Side-chain substitutions in a minibinder against a polyketide cyclase

This site on a polyketide cyclase from Pseudomonadota presents a binder with three kinds of chemistry at once: a greasy helical surface rich in tryptophan and leucine, a cluster of positively charged arginines, and a threonine-rich strand with backbone groups available for pairing. The 66-residue starting binder spans them with two helices, an acidic loop and a strand of its own.

Target sequence: MTTFATTVQTQIKASPAQAFGHIAPIDPTTLFTGYGPLPAVTGTRDQTGAWDAPGQTRTVAMSDGSSAQEGLKHYRPAQYFAYTVSGFTGVLRWLATGADGAWWFDPQAGGTQTTVRWRHAFHARSKWAAPVLWLLASVLWRGYMRKALRLAKAQIETAPHTPVGAALSA

Starting binder sequence: QDLAKMSLAEALAAMGPKEAASFLSLVAQALERYLKNGGNPLAPDDDDDDDDDEVDFEVEEEEEEQ

All structures and outcomes here are computed predictions of the interface, untested by experiment. Each trial makes substitutions in the parent, meaning the best binder so far, and is compared with it.

Trial 1. Ala14Val + Glu19Asp + Asp53Arg + Glu61Trp ranks worse than the starting design. The shorter Asp19 loses the salt bridge to target Arg93 and the hydrogen bond to target Trp94, while Arg53 gives up target Thr10 and Arg150. Placing a positive charge near the arginine cluster may add to the cost. Trp61 gains packing against target Phe4, but the set is dropped.

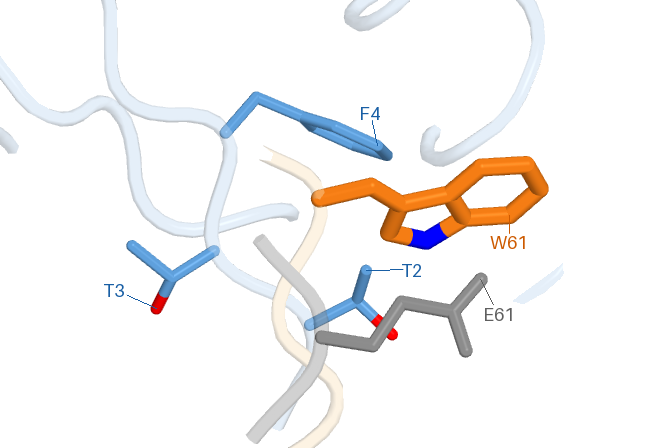
Glu61Trp beside target Thr2, Thr3 and Phe4, with the old binder laid onto the new pose, the old side chain gray, the new one orange and target residues blue. Here and below, any dashes link polar atoms that lie close in one sampled model; the text goes by what most predictions agree on, which may be fewer bonds.

Trial 2. Leu26Ile + Val55Asp + Asp56Glu is predicted to be harmless, and the parent stays. Ile26, in the second helix, covers target Pro37 and Leu136 as leucine does. On the strand, Asp55 adds a salt bridge to target Arg146, and Glu56 keeps the backbone pairing with target Thr7. Binder Asp53 loses its hydrogen bond to target Thr10, perhaps offsetting the gain.

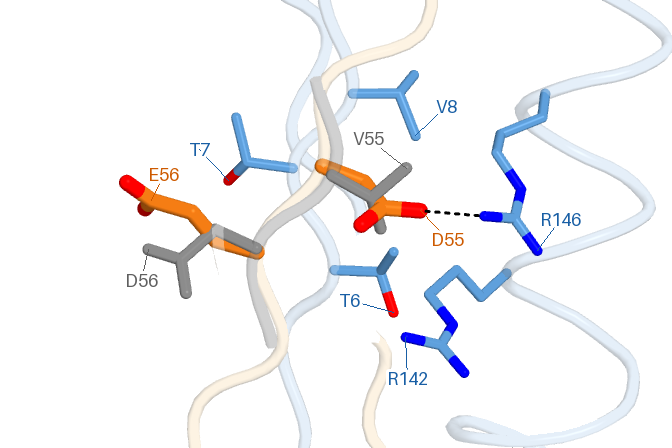
Val55Asp and Asp56Glu with target Thr6, Thr7, Val8, Arg142 and Arg146.

Trial 3. Met6Trp + Arg33Leu + Val55Gln ranks far worse. The long Arg33 side chain of the second helix lies against target Tyr35, Val139 and Leu140, whereas leucine reaches only Val139. Trp6 adds contact with target Trp94, and Gln55 keeps valine's neighbours. Lost reach at position 33 is a plausible cause, though it is not tested alone.

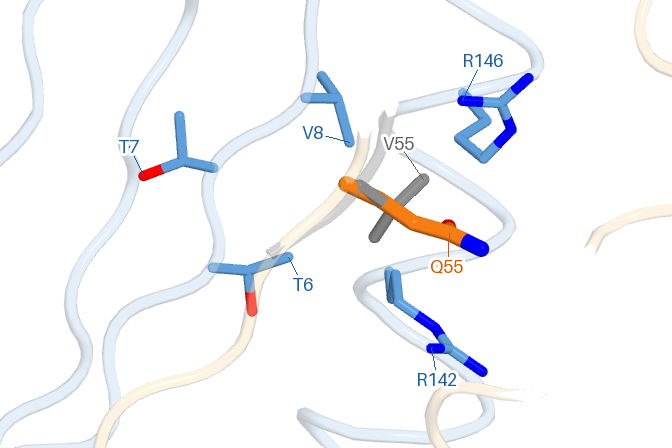
Val55Gln among target Thr6, Thr7, Val8, Arg142 and Arg146.

Trial 4. Leu26Ile + Asp53Gly + Val55Asp + Asp56Glu ranks level with the parent and is not kept. Asp55 now forms salt bridges with target Arg142 and Arg146, while Gly53 surrenders the links to target Thr10 and Arg150. Only the glycine distinguishes this from trial 2, so Asp53 appears dispensable in this setting.

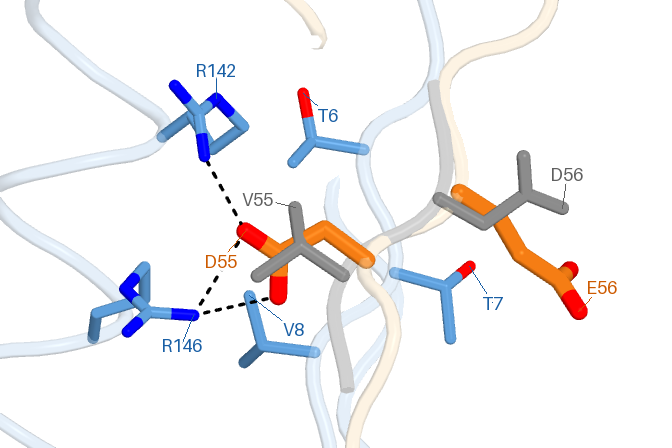
Val55Asp and Asp56Glu facing target Thr6, Thr7, Val8, Arg142 and Arg146.

Trial 5. Leu8Met + Asp56His + Glu62Ile leaves the ranking about unchanged. Met8, in the first helix, still rests on target Trp128. His56 and Ile62 retain their backbone hydrogen bonds to target Thr7 and Met1. Such bonds need no particular side chain, which probably explains the tolerance.

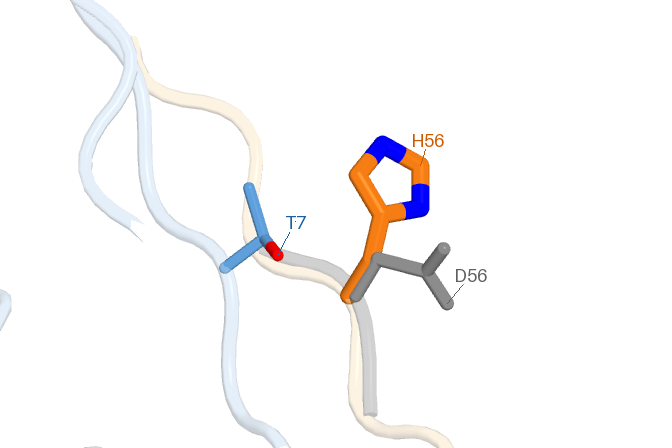
Asp56His next to target Thr7.

Trial 6. With Leu26Ile + Asp56Glu + Glu64Asp, the design again ranks about the same. Ile26 and Glu56 preserve the old contacts, and position 64 in the tail is hardly involved. Binder Asp48 loses its salt bridges to target Arg146 and Arg150, but binder Asp46 picks up the latter, suggesting that the loop's carboxylates can partly cover for one another.

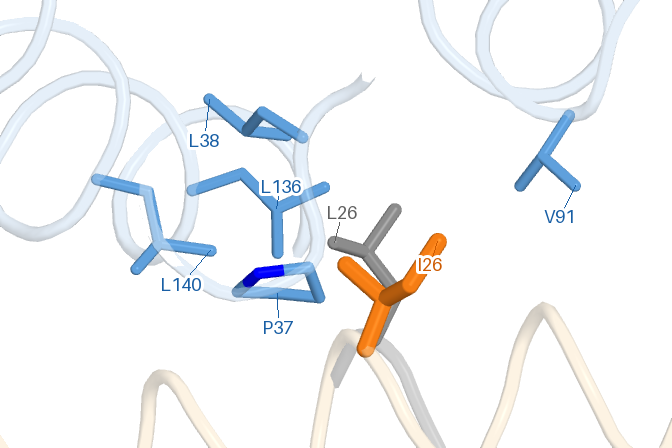
Leu26Ile with target Pro37, Leu38, Val91, Leu136 and Leu140.

Trial 7. Gln29Arg + Asp45Ser + Asp48Thr + Glu58Pro is predicted to be harmful. Proline has neither an amide hydrogen nor a charge, and position 58 loses both its backbone pairing with target Ala5 and its salt bridge to target Arg119. Thr48 lets go of target Arg146 and Arg150, and the binder shifts. Damage to the strand and loss of negative charge may both contribute.

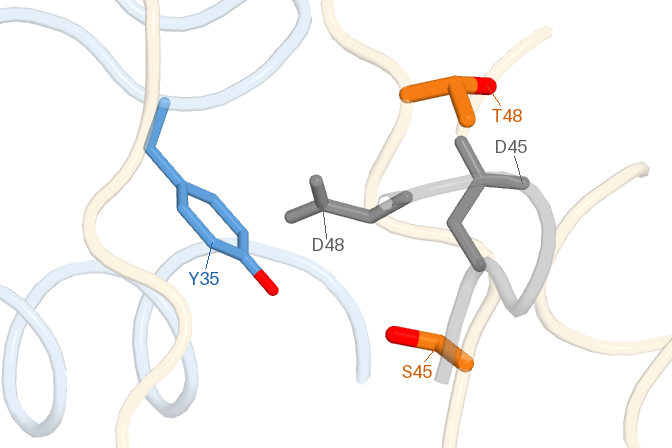
Asp48Thr and Asp45Ser near target Tyr35, with the old binder laid onto the new pose.

Trial 8. Ala4Asp + Leu26Ile + Val55Asp + Glu60Ile ranks better and becomes the parent. Where Ala4 only grazes target Arg125, aspartate forms a salt bridge. Asp55 pairs with target Arg142 and Arg146, and Ile26 adds contact with target Val91. Ile60 trades a salt bridge to target Arg119 for packing on target Thr3, keeping its backbone bond; its branched side chain also suits a strand. Since Ile26 and Asp55 bring no net gain in trials 2 and 4, Asp4 or Ile60 may make the difference, though neither is isolated.

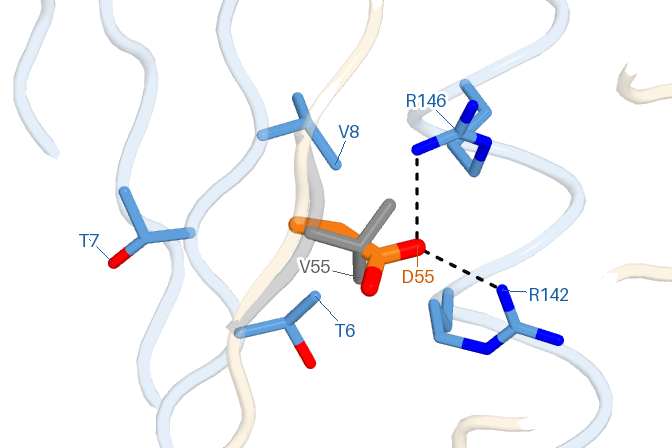
Val55Asp beside target Thr6, Thr7, Val8, Arg142 and Arg146.

Trial 9. Leu3Phe + Ala11Gly + Phe23Tyr + Asp45Glu ranks far below the new parent. Gly11 removes a methyl group that touches target Trp94 and Trp128, and may loosen the first helix. Nearby, binder Asp4 loses its salt bridge and binder Met6 its hydrogen bond to target Trp128. Phe3 and Tyr23 find new contacts with target Trp128 and Val132 respectively, apparently too little to compensate.

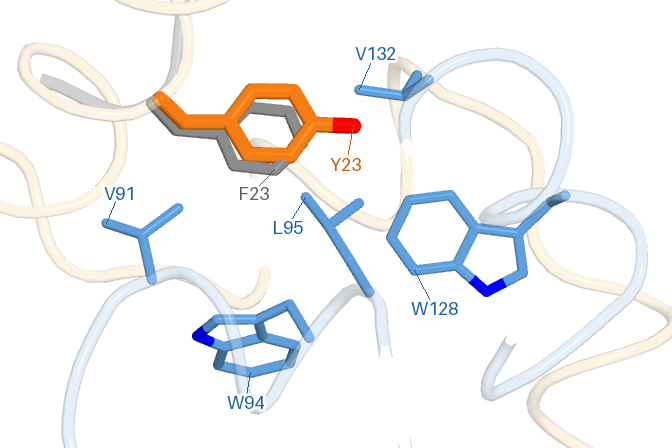
Phe23Tyr among target Val91, Trp94, Leu95, Trp128 and Val132.

Trial 10. Asp45Val + Asp48Gln + Glu62Val is predicted to be harmless but is not adopted. The loop loses a hydrogen bond to target Tyr35 and a salt bridge to target Arg146. In a shifted pose, Val62 leaves target Met1 to lie against Phe4, and binder Glu63 reaches target Arg119. The new contacts seem to balance the losses.

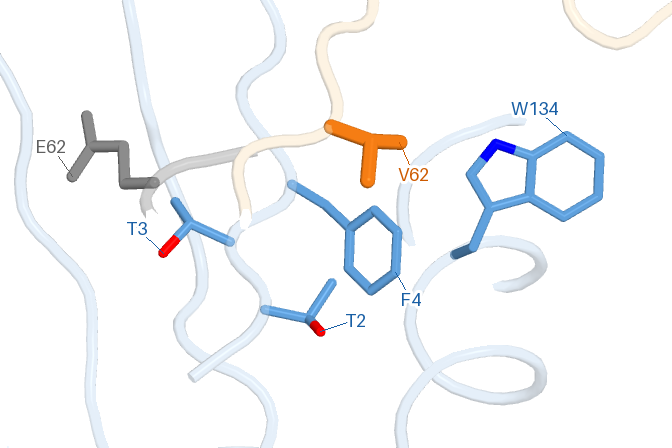
Glu62Val with target Thr2, Thr3, Phe4 and Trp134, the old binder overlaid on the new pose.

Trial 11. Asp4Gln + Glu19Ile + Pro41Leu + Asp49Glu ranks worse. Neutral Gln4 cannot keep the salt bridge to target Arg125. Ile19 touches target Val91 but forfeits the polar bonds to target Arg93 and Trp94, while Leu41 preserves the backbone bond to target Arg142. The loss of polar contacts around the tryptophan patch is one possible explanation.

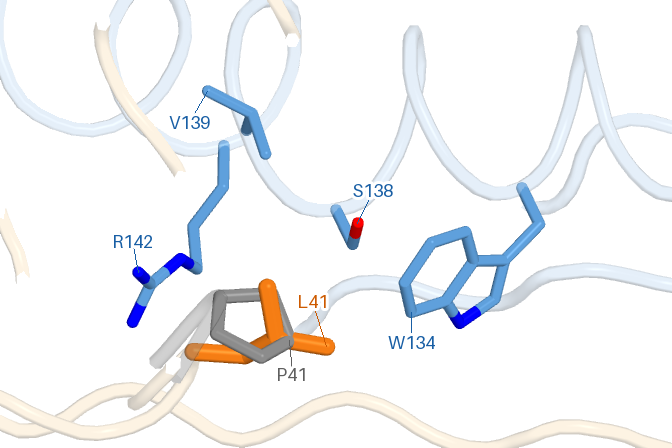
Pro41Leu against target Trp134, Ser138, Val139 and Arg142.

Trial 12. Pro41Ala + Asp47Glu + Glu54Leu + Phe57Leu roughly ties with the parent, which stays. Phe57 sits between the target's strand and helix, around Phe4 and Trp134, whereas Leu57 lands among target Thr10, Arg146, Leu149 and Arg150. Binder Glu58 takes over the pairing with target Gln9 from position 54. The strand has slid, and the leucine's new site may repay what is lost.

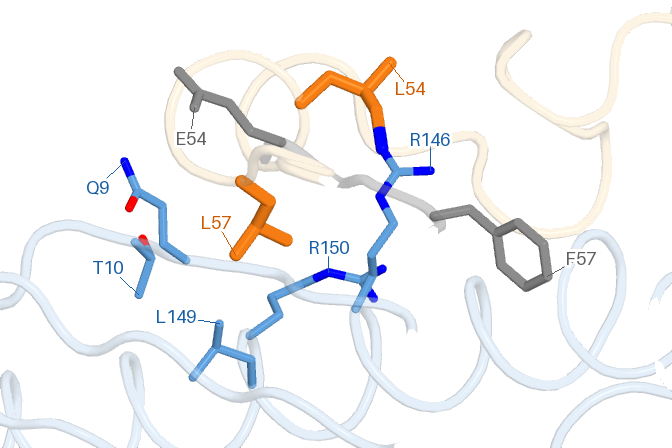
Phe57Leu and Glu54Leu with target Gln9, Thr10, Arg146, Leu149 and Arg150, the old binder overlaid on the new pose.

Trial 13. Leu8Glu + Ala11Val + Glu62Leu + Glu63Lys is predicted to be harmful. Glu8 and Val11 keep their tryptophan contacts but bring charge and bulk to a greasy surface. Leu62 exchanges backbone pairing for packing on target Phe4 and Trp134, and the displaced binder loses bonds to target Gln9, Thr10 and Arg146. Either region could be responsible.

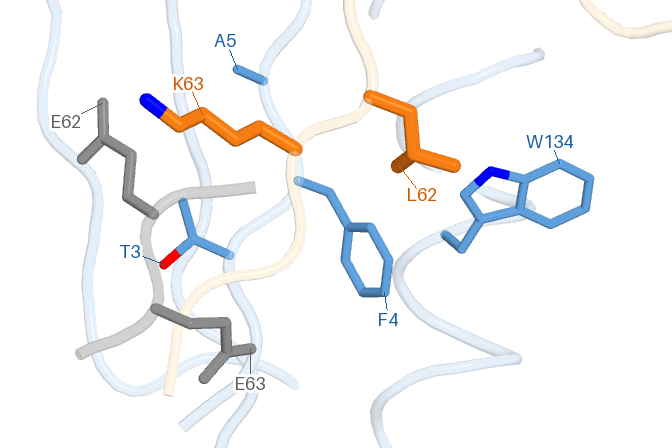
Glu62Leu and Glu63Lys near target Thr3, Phe4, Ala5 and Trp134, the old binder overlaid on the new pose.

Trial 14. Met15Arg + Arg33Tyr + Asp56Arg + Glu58Met ranks far worse. The variant cannot be placed reliably, so only the parent's contacts offer clues. There, Met15 covers target Trp94, Arg33 lies along target Tyr35, Val139 and Leu140, and Glu58 pairs with target Arg119. Disturbing all these regions together may be too much.

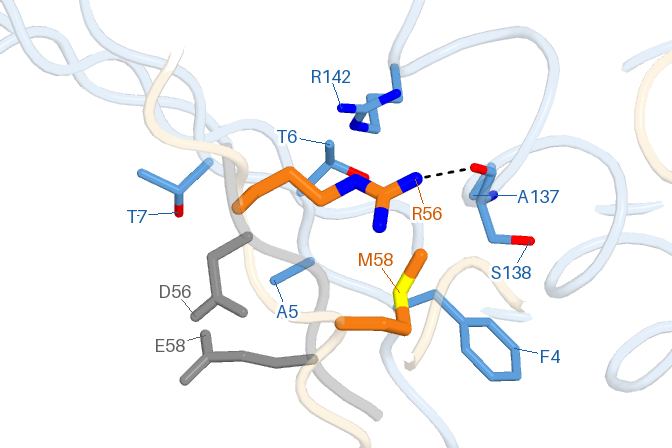
Glu58Met and Asp56Arg with target Phe4, Ala5, Thr6, Thr7, Ala137, Ser138 and Arg142.

Trial 15. Met15Thr + Gln29Ala + Asp56Asn + Glu62Val is predicted to be very harmful. No trustworthy arrangement emerges to explain why. Smaller side chains at 15 and 29 might uncover target Trp94 and Pro37, whereas Val62 is tolerated in trial 10. This trial and the previous one both replace Met15, which makes it a suspect without proving the case.

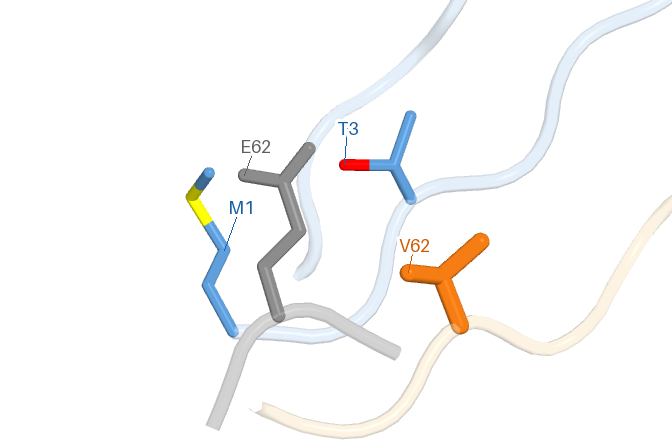
Glu62Val beside target Met1 and Thr3, with the variant laid onto the earlier design's pose.

Trial 16. Glu19Gln + Asp52Glu + Asp53Ile is predicted to be helpful, and all three pass into the parent. Asp53 offers only a hydrogen bond to target Thr10; isoleucine nestles among target Val8, Thr10, Arg146, Leu149 and Arg150, much the same site that Leu57 finds in trial 12. Arginine's hydrocarbon stem can make a good partner for an aliphatic group. Glu52 supplies a backbone bond to target Thr10, and Gln19 swaps its salt bridge for a bond to the backbone of target Thr89 while keeping the one to Trp94. The new packing is an attractive explanation, but the credit belongs to the set.

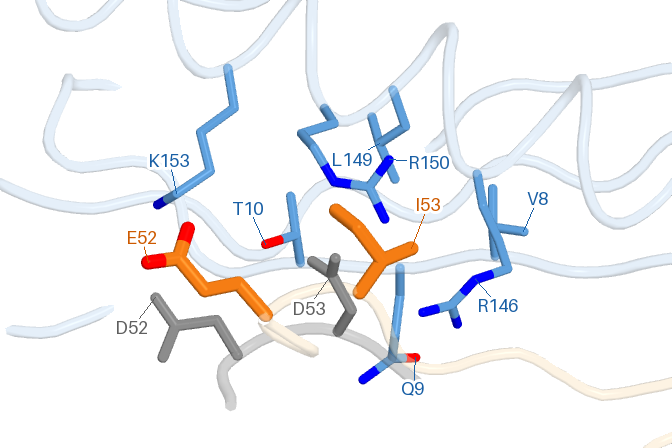
Asp53Ile and Asp52Glu among target Val8, Gln9, Thr10, Arg146, Leu149, Arg150 and Lys153.

Trial 17. Val27Ile + Ala30Leu + Glu58Asp ranks worse than this parent. Asp58 keeps its backbone pairing but, being shorter, misses target Arg119. In the second helix, Ile27 remains marginal, and Leu30 adds contacts with target Leu136 and Val139 while binder Tyr34 loses the latter. Crowding, the missing salt bridge or both may be at fault.

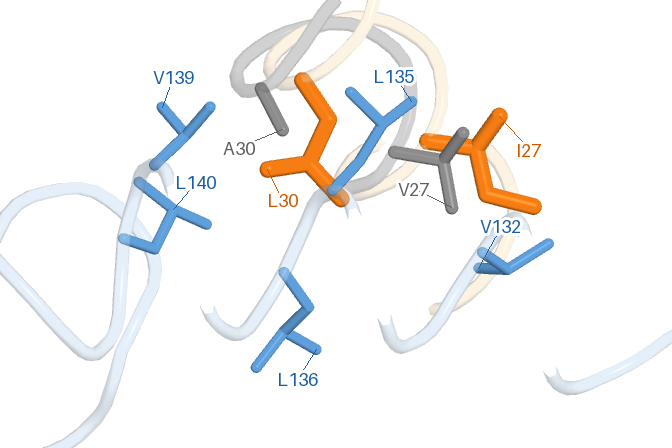
Ala30Leu and Val27Ile facing target Val132, Leu135, Leu136, Val139 and Leu140.

Trial 18. Gln19Lys + Asp56Glu + Glu64Asp makes no clear difference to the ranking, so the parent stands. Glu56 still pairs with target Thr7, and Asp64 only brushes target Met1. Lys19 loses the hydrogen bonds to target Thr89 and Trp94 at no evident cost, which cautions against blaming position 19 alone for trials 1 and 11.

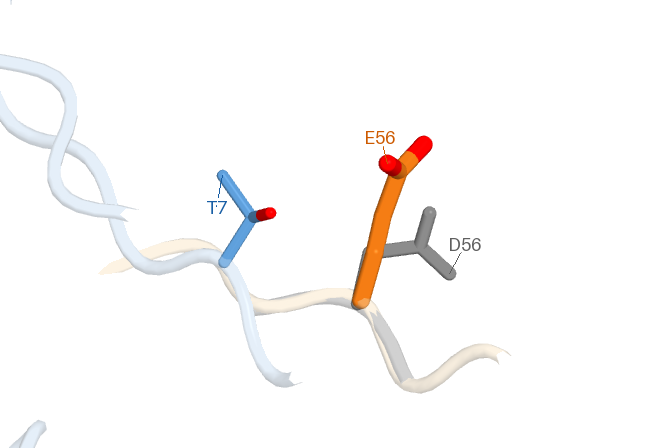
Asp56Glu next to target Thr7.

Trial 19. Leu8Phe + Ala11Lys + Ala30Leu + Asp56Glu ranks far worse. Positions 8 and 11 both come away from target Trp128, and binder Asp4 loses target Arg125. Leu30 makes the same contacts as in trial 17 and may share the blame, while Glu56 is repeatedly tolerated elsewhere. The larger side chains probably unseat the first helix.

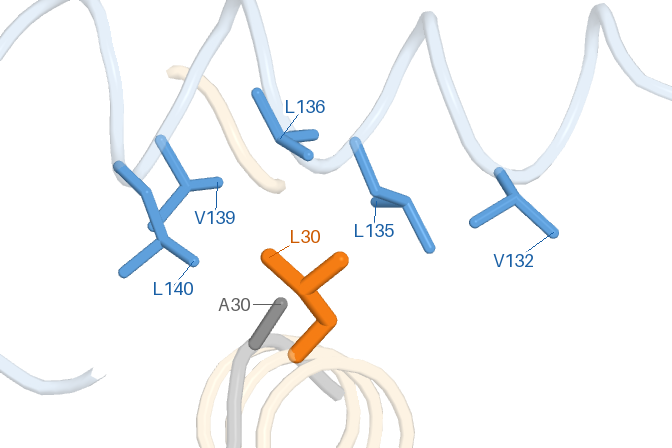
Ala30Leu with target Val132, Leu135, Leu136, Val139 and Leu140.

The best design is the one from trial 16, carrying Ala4Asp + Glu19Gln + Leu26Ile + Asp52Glu + Asp53Ile + Val55Asp + Glu60Ile. It ranks better than the start, and its interface is predicted with confidence.

Final binder sequence: QDLDKMSLAEALAAMGPKQAASFLSIVAQALERYLKNGGNPLAPDDDDDDDEIEDDFEVIEEEEEQ

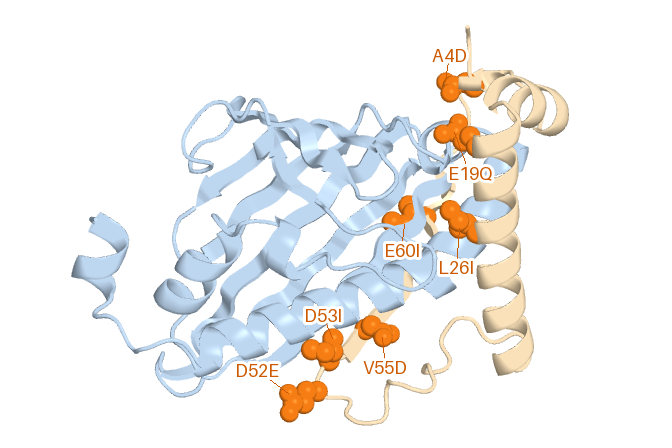
The final complex, with the target pale blue, the binder pale orange and side chains that differ from the start shown as orange spheres.

On the greasy surface, the predictions favor closely fitting nonpolar side chains: binder Leu8, Ala11 and Met15 over target Trp94 and Trp128, with binder Phe23, Ile26, Ala30, Tyr34 and the long Arg33 continuing along the second helix. Every set that replaces Ala11, Met15, Ala30 or Arg33 ranks lower, although none of these is changed alone.

Around the arginines, they favor carboxylates at binder position 4, facing target Arg125, and at 55, facing target Arg142 and Arg146, together with an aliphatic side chain at 53 beside target Val8 and Leu149. Along the strand, they favor continuous backbone pairing, with Glu58 reaching target Arg119 and Ile60 on target Thr3. Binder Phe57 fills the space by target Phe4 and Trp134, while binder positions 56 and 62 can accept different side chains. The changes to avoid, on these predictions, are proline within the strand, glycine or extra bulk at binder Ala11, extra bulk at Ala30, and charge against the target's tryptophans.